Reshaping a nanobody against a DksA/TraR zinc finger protein

The target is a DksA/TraR C4-type zinc finger domain-containing protein from Verrucomicrobiota. Its binding site is mostly helical, with a short stretch of loop, and mixes hydrophobic side chains with charged ones.

Target sequence: MDASQIKALKEKVQAMLKELEAELHASAGDEAVVTLDTSIGRLSRMDAMQQQQMALELKRRKEQYRLRLENALKRIDQGTYGRCGRCKGLITAERLEIQPDAVLCVRCAAPKYR

Starting nanobody: EVQLVESGGGLVKPGGSLRLSCAASGFTFSLYTMAWFRQAPGKEREFVSAIAPLGLTEYADSVKGRFTISRDNAKNSLYLQMNSLRAEDTAVYYCAALFGRGDLDDMDYWGQGTLVTVSS

A model of the two together, with the target as the first chain:
């Protein structure tokens, strides 16, 4: 990728990270809301516990994505962005424009047994 | 509160067209993969189409070339343009959302659906 393409992707990643951090901040109490509503009966409590687990899993996925975006920015700054972590070949600009957190090329990311 | 509200369903003759819309609220729309699923009477819900946060699209083989998915992040809206409709396209169509990119087998949010009937 040339320098202008990397700059454009860096700006996209920074914008995505800002939006994601705002969403994580706004949703900080969502997993606790189920716990605070303890006046619900036993059967509704089972549904509430399931919803709390789903909210925690979604928060974890968002936090993992934040870390991947931060890693992409670090790789841009270090000059290693766009290299496949397995085969060391180039990750295409097209792939990085769609998935800027990619660390494997399309070939290395494909399922091994299929 | 997350809401996905589908609209645009109706009765249409074979060969006709419909455009479905899904209005989203309660989450950061630009960060989600948006998808359409459908469920015909007596059948399991099946994948129709998806569009990733940065625009990569996927289609089920049965609709490829006839349906077009699109999104407008400024309006928090998802669309499905359905052309050359067939009787087998008759189903309830659901809008769904998945954070980021991931496995379309386990969507995070679902709408209530809009009915599409293709009949003579």
């Amino acid at each position: 990728m040339d320098a202008s393409q990397i700059k454009a992707l860096k700006e996209k990643v920074q914008a995505m990270l800002k939006e994601l951090e705002a969403e994580l901040h706004a949703s900080a109490g969502d997993e606790a809301v189920v716990t605070l509503d303890t006046s619900i009966g036993r059967l509704s409590r089972m549904d509430a516990m399931q919803q709390q687990q789903m909210a925690l899993e979604l928060k974890r996925r968002k936090e993992q994505y934040r870390l991947r975006l931060e890693n992409a920015l670090k790789r841009i700054d270090q000059g290693t962005y766009g290299r496949c972590g397995r085969c060391k070949g180039l990750i295409t600009a097209e792939r990085l424009e769609i998935q800027p957190d990619a660390v494997l090329c399309v070939r290395c990311a494909a399922p091994k047994y299929r | 509160e997350v809401q996905l509200v589908e609209s645009g369903g109706g009765l249409v003759k074979p060969g006709g067209s419909l455009r479905l819309s899904c209005a989203a609220s309660g989450f950061t729309f630009s960060l989600y993969t948006m998808a359409w699923f459908r469920q015909a009477p007596g059948k399991e819900r099946e994948f129709v189409s998806a569009i990733a946060p940065l625009g990569l699209t996927e289609y089920a083989d049965s609709v490829k070339g006839r349906f077009t998915i699109s999104r407008d992040n400024a309006k928090n809206s998802l669309y499905l343009q359905m052309n050359s409709l067939r009787a087998e396209d008759t189903a309830v169509y659901y809008c769904a959302a998945l954070f980021g990119r991931g496995d379309l087998d386990d969507m995070d949010y679902w709408g209530q659906g809009t009915l599409v009937t293709v009949s003579s």

All structures and binding effects here come from computation, not experiment. Residues are numbered sequentially along each chain, not by an antibody scheme. Each round alters the baseline, the best design so far.

Round 1 changes binder alanine 52 to tyrosine in CDR2 and arginine 101 to serine in CDR3. Ala52 has no steady contact, while Arg101 rests against target Gln99. The predicted interface is far better than the starting one. Both new residues pack against target Ile98, and Ser101 hydrogen bonds to its backbone. Covering this hydrophobic residue probably helps, though the replacements are not tested separately. Both enter the baseline.

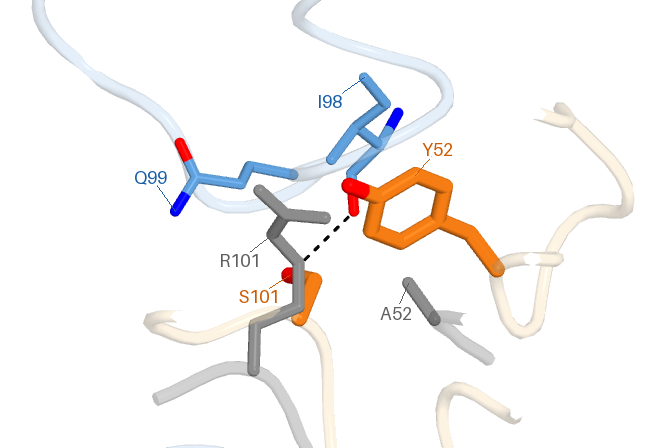
Ala52 to tyrosine and Arg101 to serine near target Ile98 and Gln99, with old side chains gray, new ones orange and target residues blue. Each close-up shows one of several predicted models, with close polar atoms joined by dashes; a bond that most other predictions lack is treated as absent in the text.

Round 2 changes tyrosine 52 and glycine 100 to isoleucine. Tyr52 covers target Ile98, and Gly100 grazes target Tyr65. The variant is predicted to fall far short of the baseline. Ile52 still meets Ile98, Ile100 packs against Tyr65, and binder Thr28 gains packing with target Glu23. These contacts do not explain the loss, which may reflect the missing aromatic ring or glycine's backbone freedom.

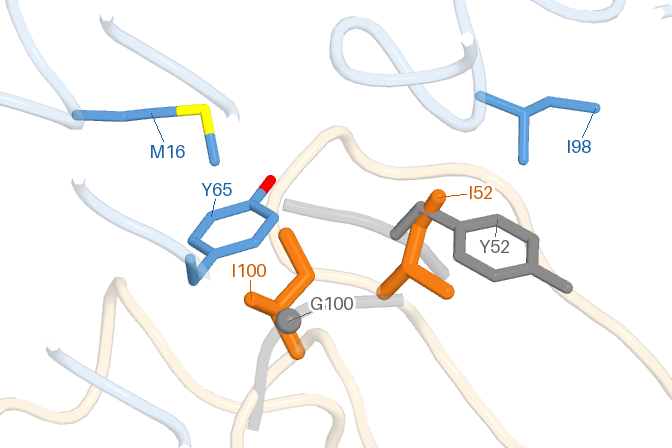
Tyr52 and Gly100 to isoleucine, with target Met16, Tyr65 and Ile98.

Round 3 changes leucine 98, a CDR3 residue that brushes target Arg61, to alanine. The modelled binder is neither clearly stronger nor weaker. Ala98 has no steady contact, and binder Ser101 gains packing with target Gln99. The leucine apparently contributes little, but the baseline keeps it.

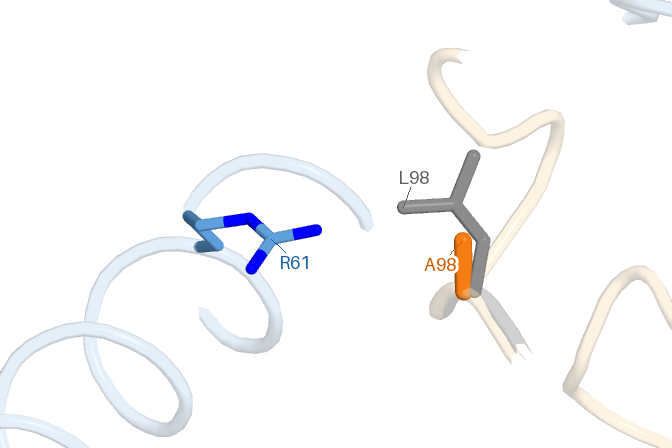
Leu98 to alanine, beside target Arg61.

Round 4 changes leucine 31 to phenylalanine, tyrosine 52 to serine and proline 53 to leucine. Leu31, in CDR1, lies against target Met16, Glu19 and Leu20; Tyr52 covers target Ile98, and Pro53 skims Met16. Predicted affinity drops sharply. No reliable binding arrangement emerges, so crowding at 31 and lost packing at 52 are only possible explanations.

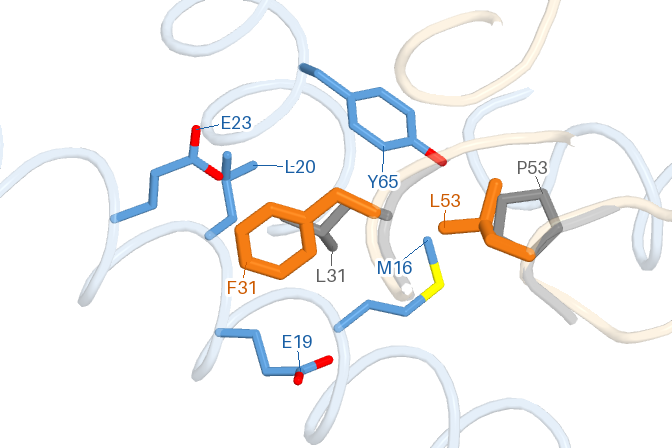
Leu31 to phenylalanine and Pro53 to leucine, overlaid on the baseline pose near target Met16, Glu19 and Leu20.

Round 5 changes serine 101 to aspartate and aspartate 108 to serine. Ser101 bonds to the backbone of target Ile98, and Asp108, in CDR3, forms a salt bridge with target Arg61. The computed interface is probably worse, and the baseline stands. The new aspartate pairs with target Arg68 but loses the backbone bond and approaches the target's own Asp101, while Ser108 hardly reaches Arg61. Binder Pro53 and Leu54 gain contacts, and Leu31 loses target Glu19. Charge repulsion and the lost interactions may outweigh the gains.

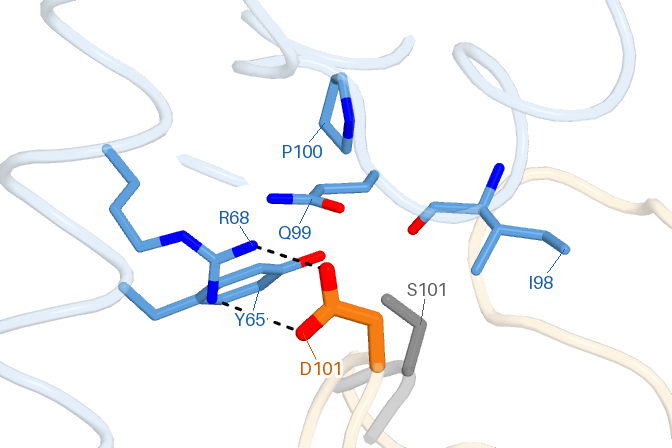
Ser101 to aspartate, with target Arg68, Ile98 and Gln99.

Round 6 changes tyrosine 52 to arginine and leucine 54 to alanine. Tyr52 meets target Ile98, and Leu54 nestles among target Lys12, Met16, Glu97 and Pro100. In prediction, the binder greatly underperforms the baseline. Its placement is uncertain, plausibly because CDR2 gives up much of its hydrophobic surface.

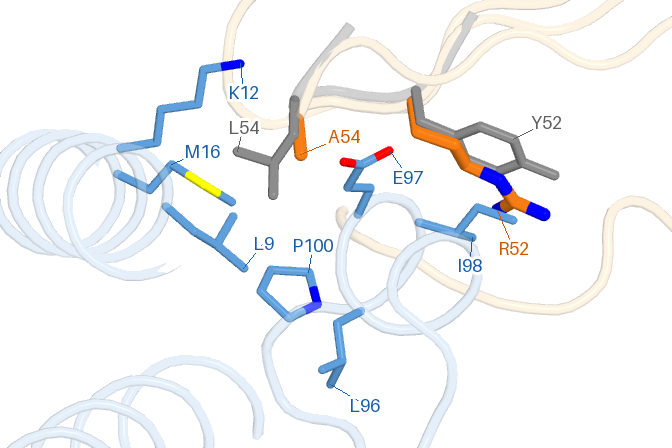
Tyr52 to arginine and Leu54 to alanine, with target Met16, Ile98 and Pro100.

Round 7 changes tyrosine 52 to tryptophan, leucine 54 to asparagine and phenylalanine 99 to tyrosine. Tyr52 and Leu54 cover the patch around target Ile98 and Pro100, while Phe99, in CDR3, sits among target Leu20, Leu58, Arg61, Lys62 and Tyr65. The variant is expected to be much the weaker binder. It has no dependable pose; polar groups may suit these packed positions poorly, or tryptophan may be too large.

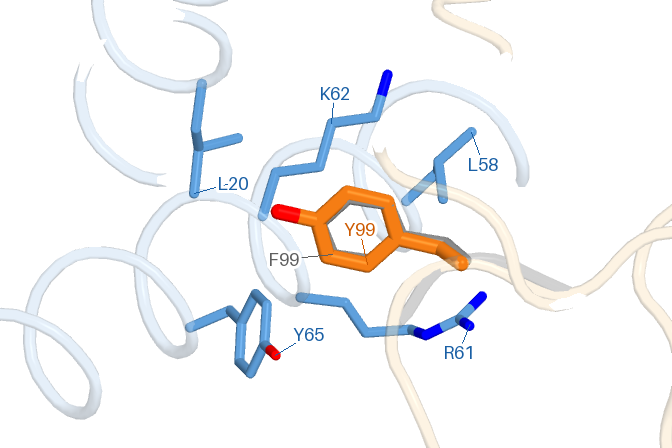
Phe99 to tyrosine, overlaid on the baseline pose near target Leu20, Leu58 and Tyr65.

Round 8 changes leucine 31 to threonine and leucine 54 to histidine. Both leucines touch target Met16 and its neighbours. Computed affinity falls steeply. New contacts cannot be assigned, but the more polar pair probably covers the methionine less well.

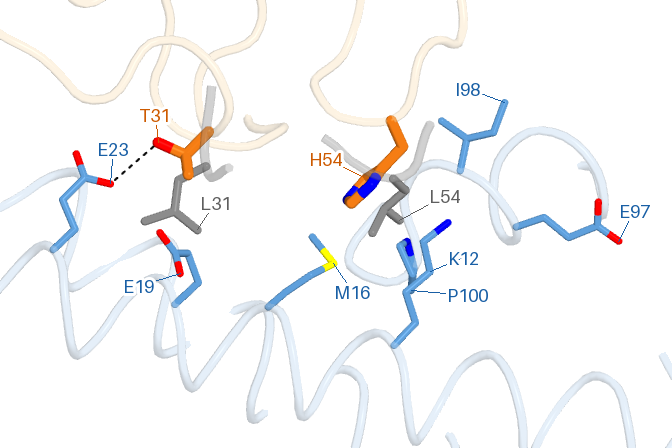
Leu31 to threonine and Leu54 to histidine, with target Met16, Glu19 and Pro100.

Round 9 changes phenylalanine 99 to arginine, serine 101 to aspartate and aspartate 108 to glycine. The old residues supply packing around target Leu58, the bond to target Ile98 and the bridge to target Arg61. The predicted interface is far worse than the baseline's. Its geometry is unresolved, although an arginine beside target Arg61 and Lys62 could be repelled.

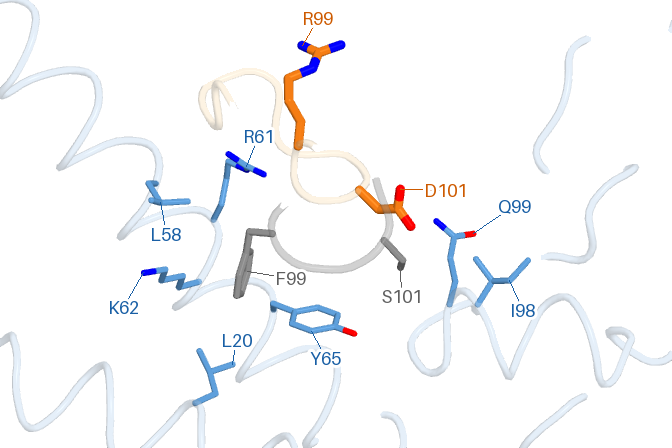
Phe99 to arginine and Ser101 to aspartate, overlaid on the baseline pose near target Arg61, Lys62 and Ile98.

Round 10 changes phenylalanine 99, which lies between target Leu20, Leu58 and Tyr65, to glycine. The modelled binder trails the baseline by a wide margin. No convincing complex forms, and because this replacement stands alone, it suggests that the ring anchors the interface.

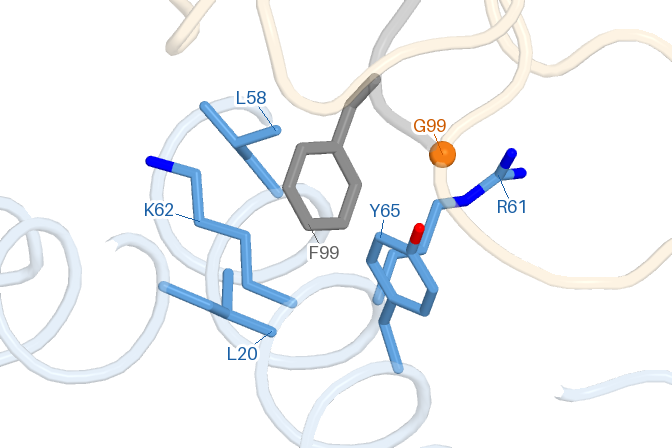
Phe99 to glycine, with target Leu20, Leu58 and Tyr65.

Round 11 changes tyrosine 52 to threonine and phenylalanine 99 to methionine. Their rings contact target Ile98 and the patch around target Leu58, respectively. The variant is predicted to bind far more weakly. Its position is uncertain; methionine is still hydrophobic, so ring shape may matter, but the replacement at 52 could equally be responsible.

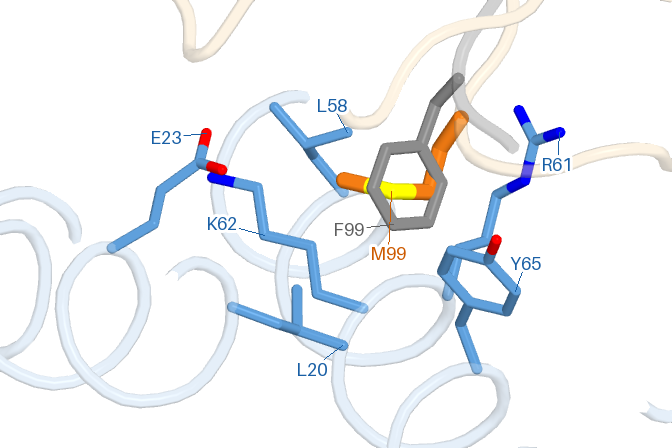
Phe99 to methionine, with target Leu20, Leu58 and Tyr65.

Round 12 changes threonine 28 to tyrosine, and both leucine 31 and serine 101 to phenylalanine. Thr28 and Ser101 hydrogen bond to target Glu23 and Ile98, respectively, and Leu31 lies by target Met16. Expected affinity declines greatly. No trustworthy pose results, perhaps because the rings crowd places fitted to smaller residues.

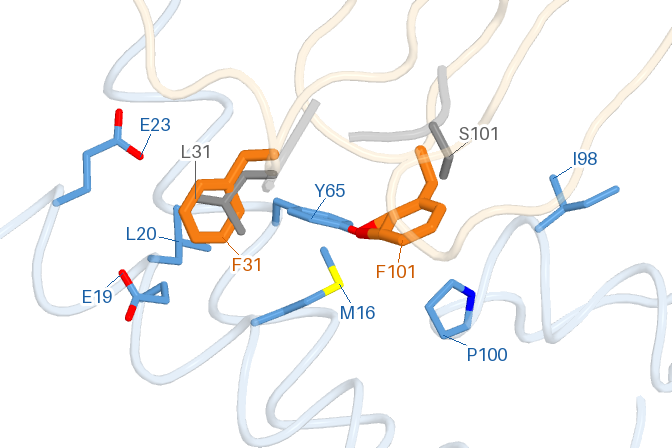
Leu31 and Ser101 to phenylalanine, with target Met16, Leu20 and Ile98.

Round 13 changes leucine 98, in glancing contact with target Arg61, to glutamine. The computed interface is better than the baseline's. Gln98 also only brushes Arg61, while binder Phe99 loses packing with that arginine and has a backbone hydrogen bond to it. The contacts do not clearly explain the gain. Gln98 joins the baseline.

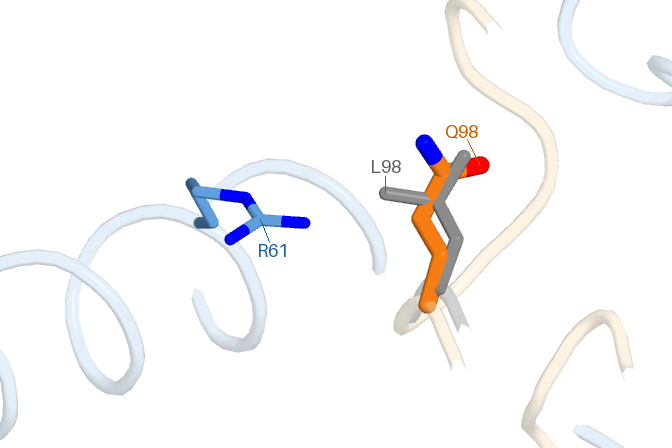
Leu98 to glutamine, beside target Arg61.

Round 14 changes threonine 28 and leucine 54 to tryptophan, and phenylalanine 99 to aspartate. Thr28 bonds to target Glu23, while Leu54 and Phe99 occupy the patches around target Met16 and Leu58. The binder is predicted to perform far below the baseline. It cannot be placed reliably; excess bulk and a charge among leucines are both plausible causes.

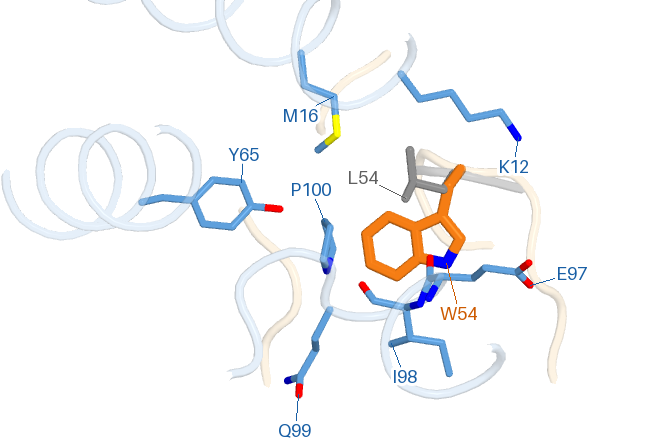
Leu54 to tryptophan, overlaid on the baseline pose near target Lys12, Met16 and Pro100.

Round 15 changes leucine 56 to serine, glutamate 58 to lysine and glutamine 98 back to leucine. In CDR2, Leu56 touches target Glu94 and Ile98, and Glu58 has no steady contact; Gln98 grazes target Arg61. The variant is the stronger binder in prediction. Ser56 keeps only Ile98, Lys58 makes no steady contact, Leu98 skims Arg61, and binder Phe99 loses its backbone bond. Since the leucine undoes an earlier gain, the CDR2 pair probably helps, perhaps through a more favorable charge near target Glu94 and Glu97. All three replacements are carried forward.

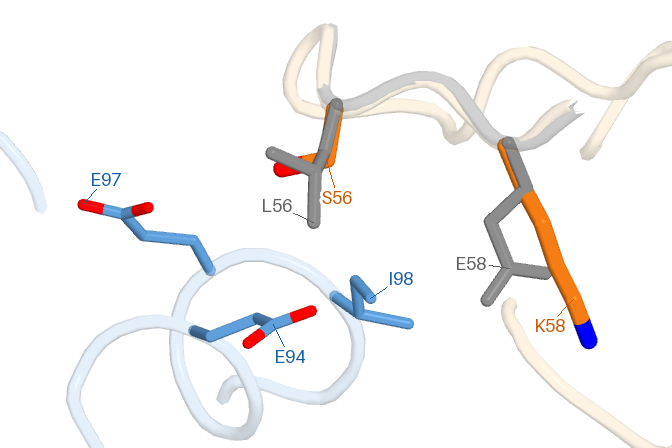
Leu56 to serine and Glu58 to lysine, with target Glu94, Glu97 and Ile98.

Round 16 changes leucine 31, which rests on target Met16, Glu19 and Leu20, to aspartate. Modelled affinity plunges. No clear pose remains, likely because aspartate sacrifices hydrophobic packing and brings negative charge toward target Glu19 and Glu23.

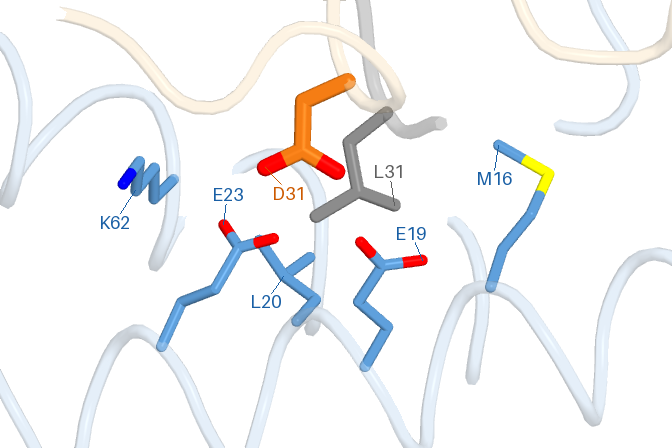
Leu31 to aspartate, with target Met16, Glu19, Leu20 and Glu23.

The best design comes from round 15. It differs from the start by Tyr52, Ser56, Lys58 and Ser101, and is predicted to bind far better, with a confidently modelled interface.

Final nanobody: EVQLVESGGGLVKPGGSLRLSCAASGFTFSLYTMAWFRQAPGKEREFVSAIYPLGSTKYADSVKGRFTISRDNAKNSLYLQMNSLRAEDTAVYYCAALFGSGDLDDMDYWGQGTLVTVSS

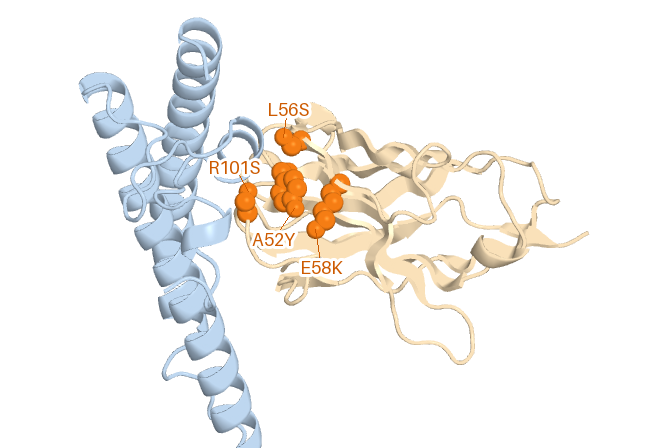
The final complex, with the target pale blue, the binder pale orange and side chains that differ from the start as orange spheres.

Against this target, the predictions favor hydrophobic packing edged by polar bonds. The clearest requirements on the binder are Phe99, among target Leu20, Leu58 and Tyr65, and Leu31, beside target Met16. Leu54 near target Pro100, with Tyr52 and a small hydrogen-bonding Ser101 on target Ile98, also appears favored, though only combined replacements test these. Binder Thr28, Ser30 and Asp108 supply polar partners for target Glu23, Glu19 and Arg61, respectively.

The predictions leave room for variation at binder positions 56, 58 and 98. They disfavor an acid at 31 and loss of the ring at 99, along with combinations that replace Tyr52 or make positions 31 and 54 more polar or bulkier.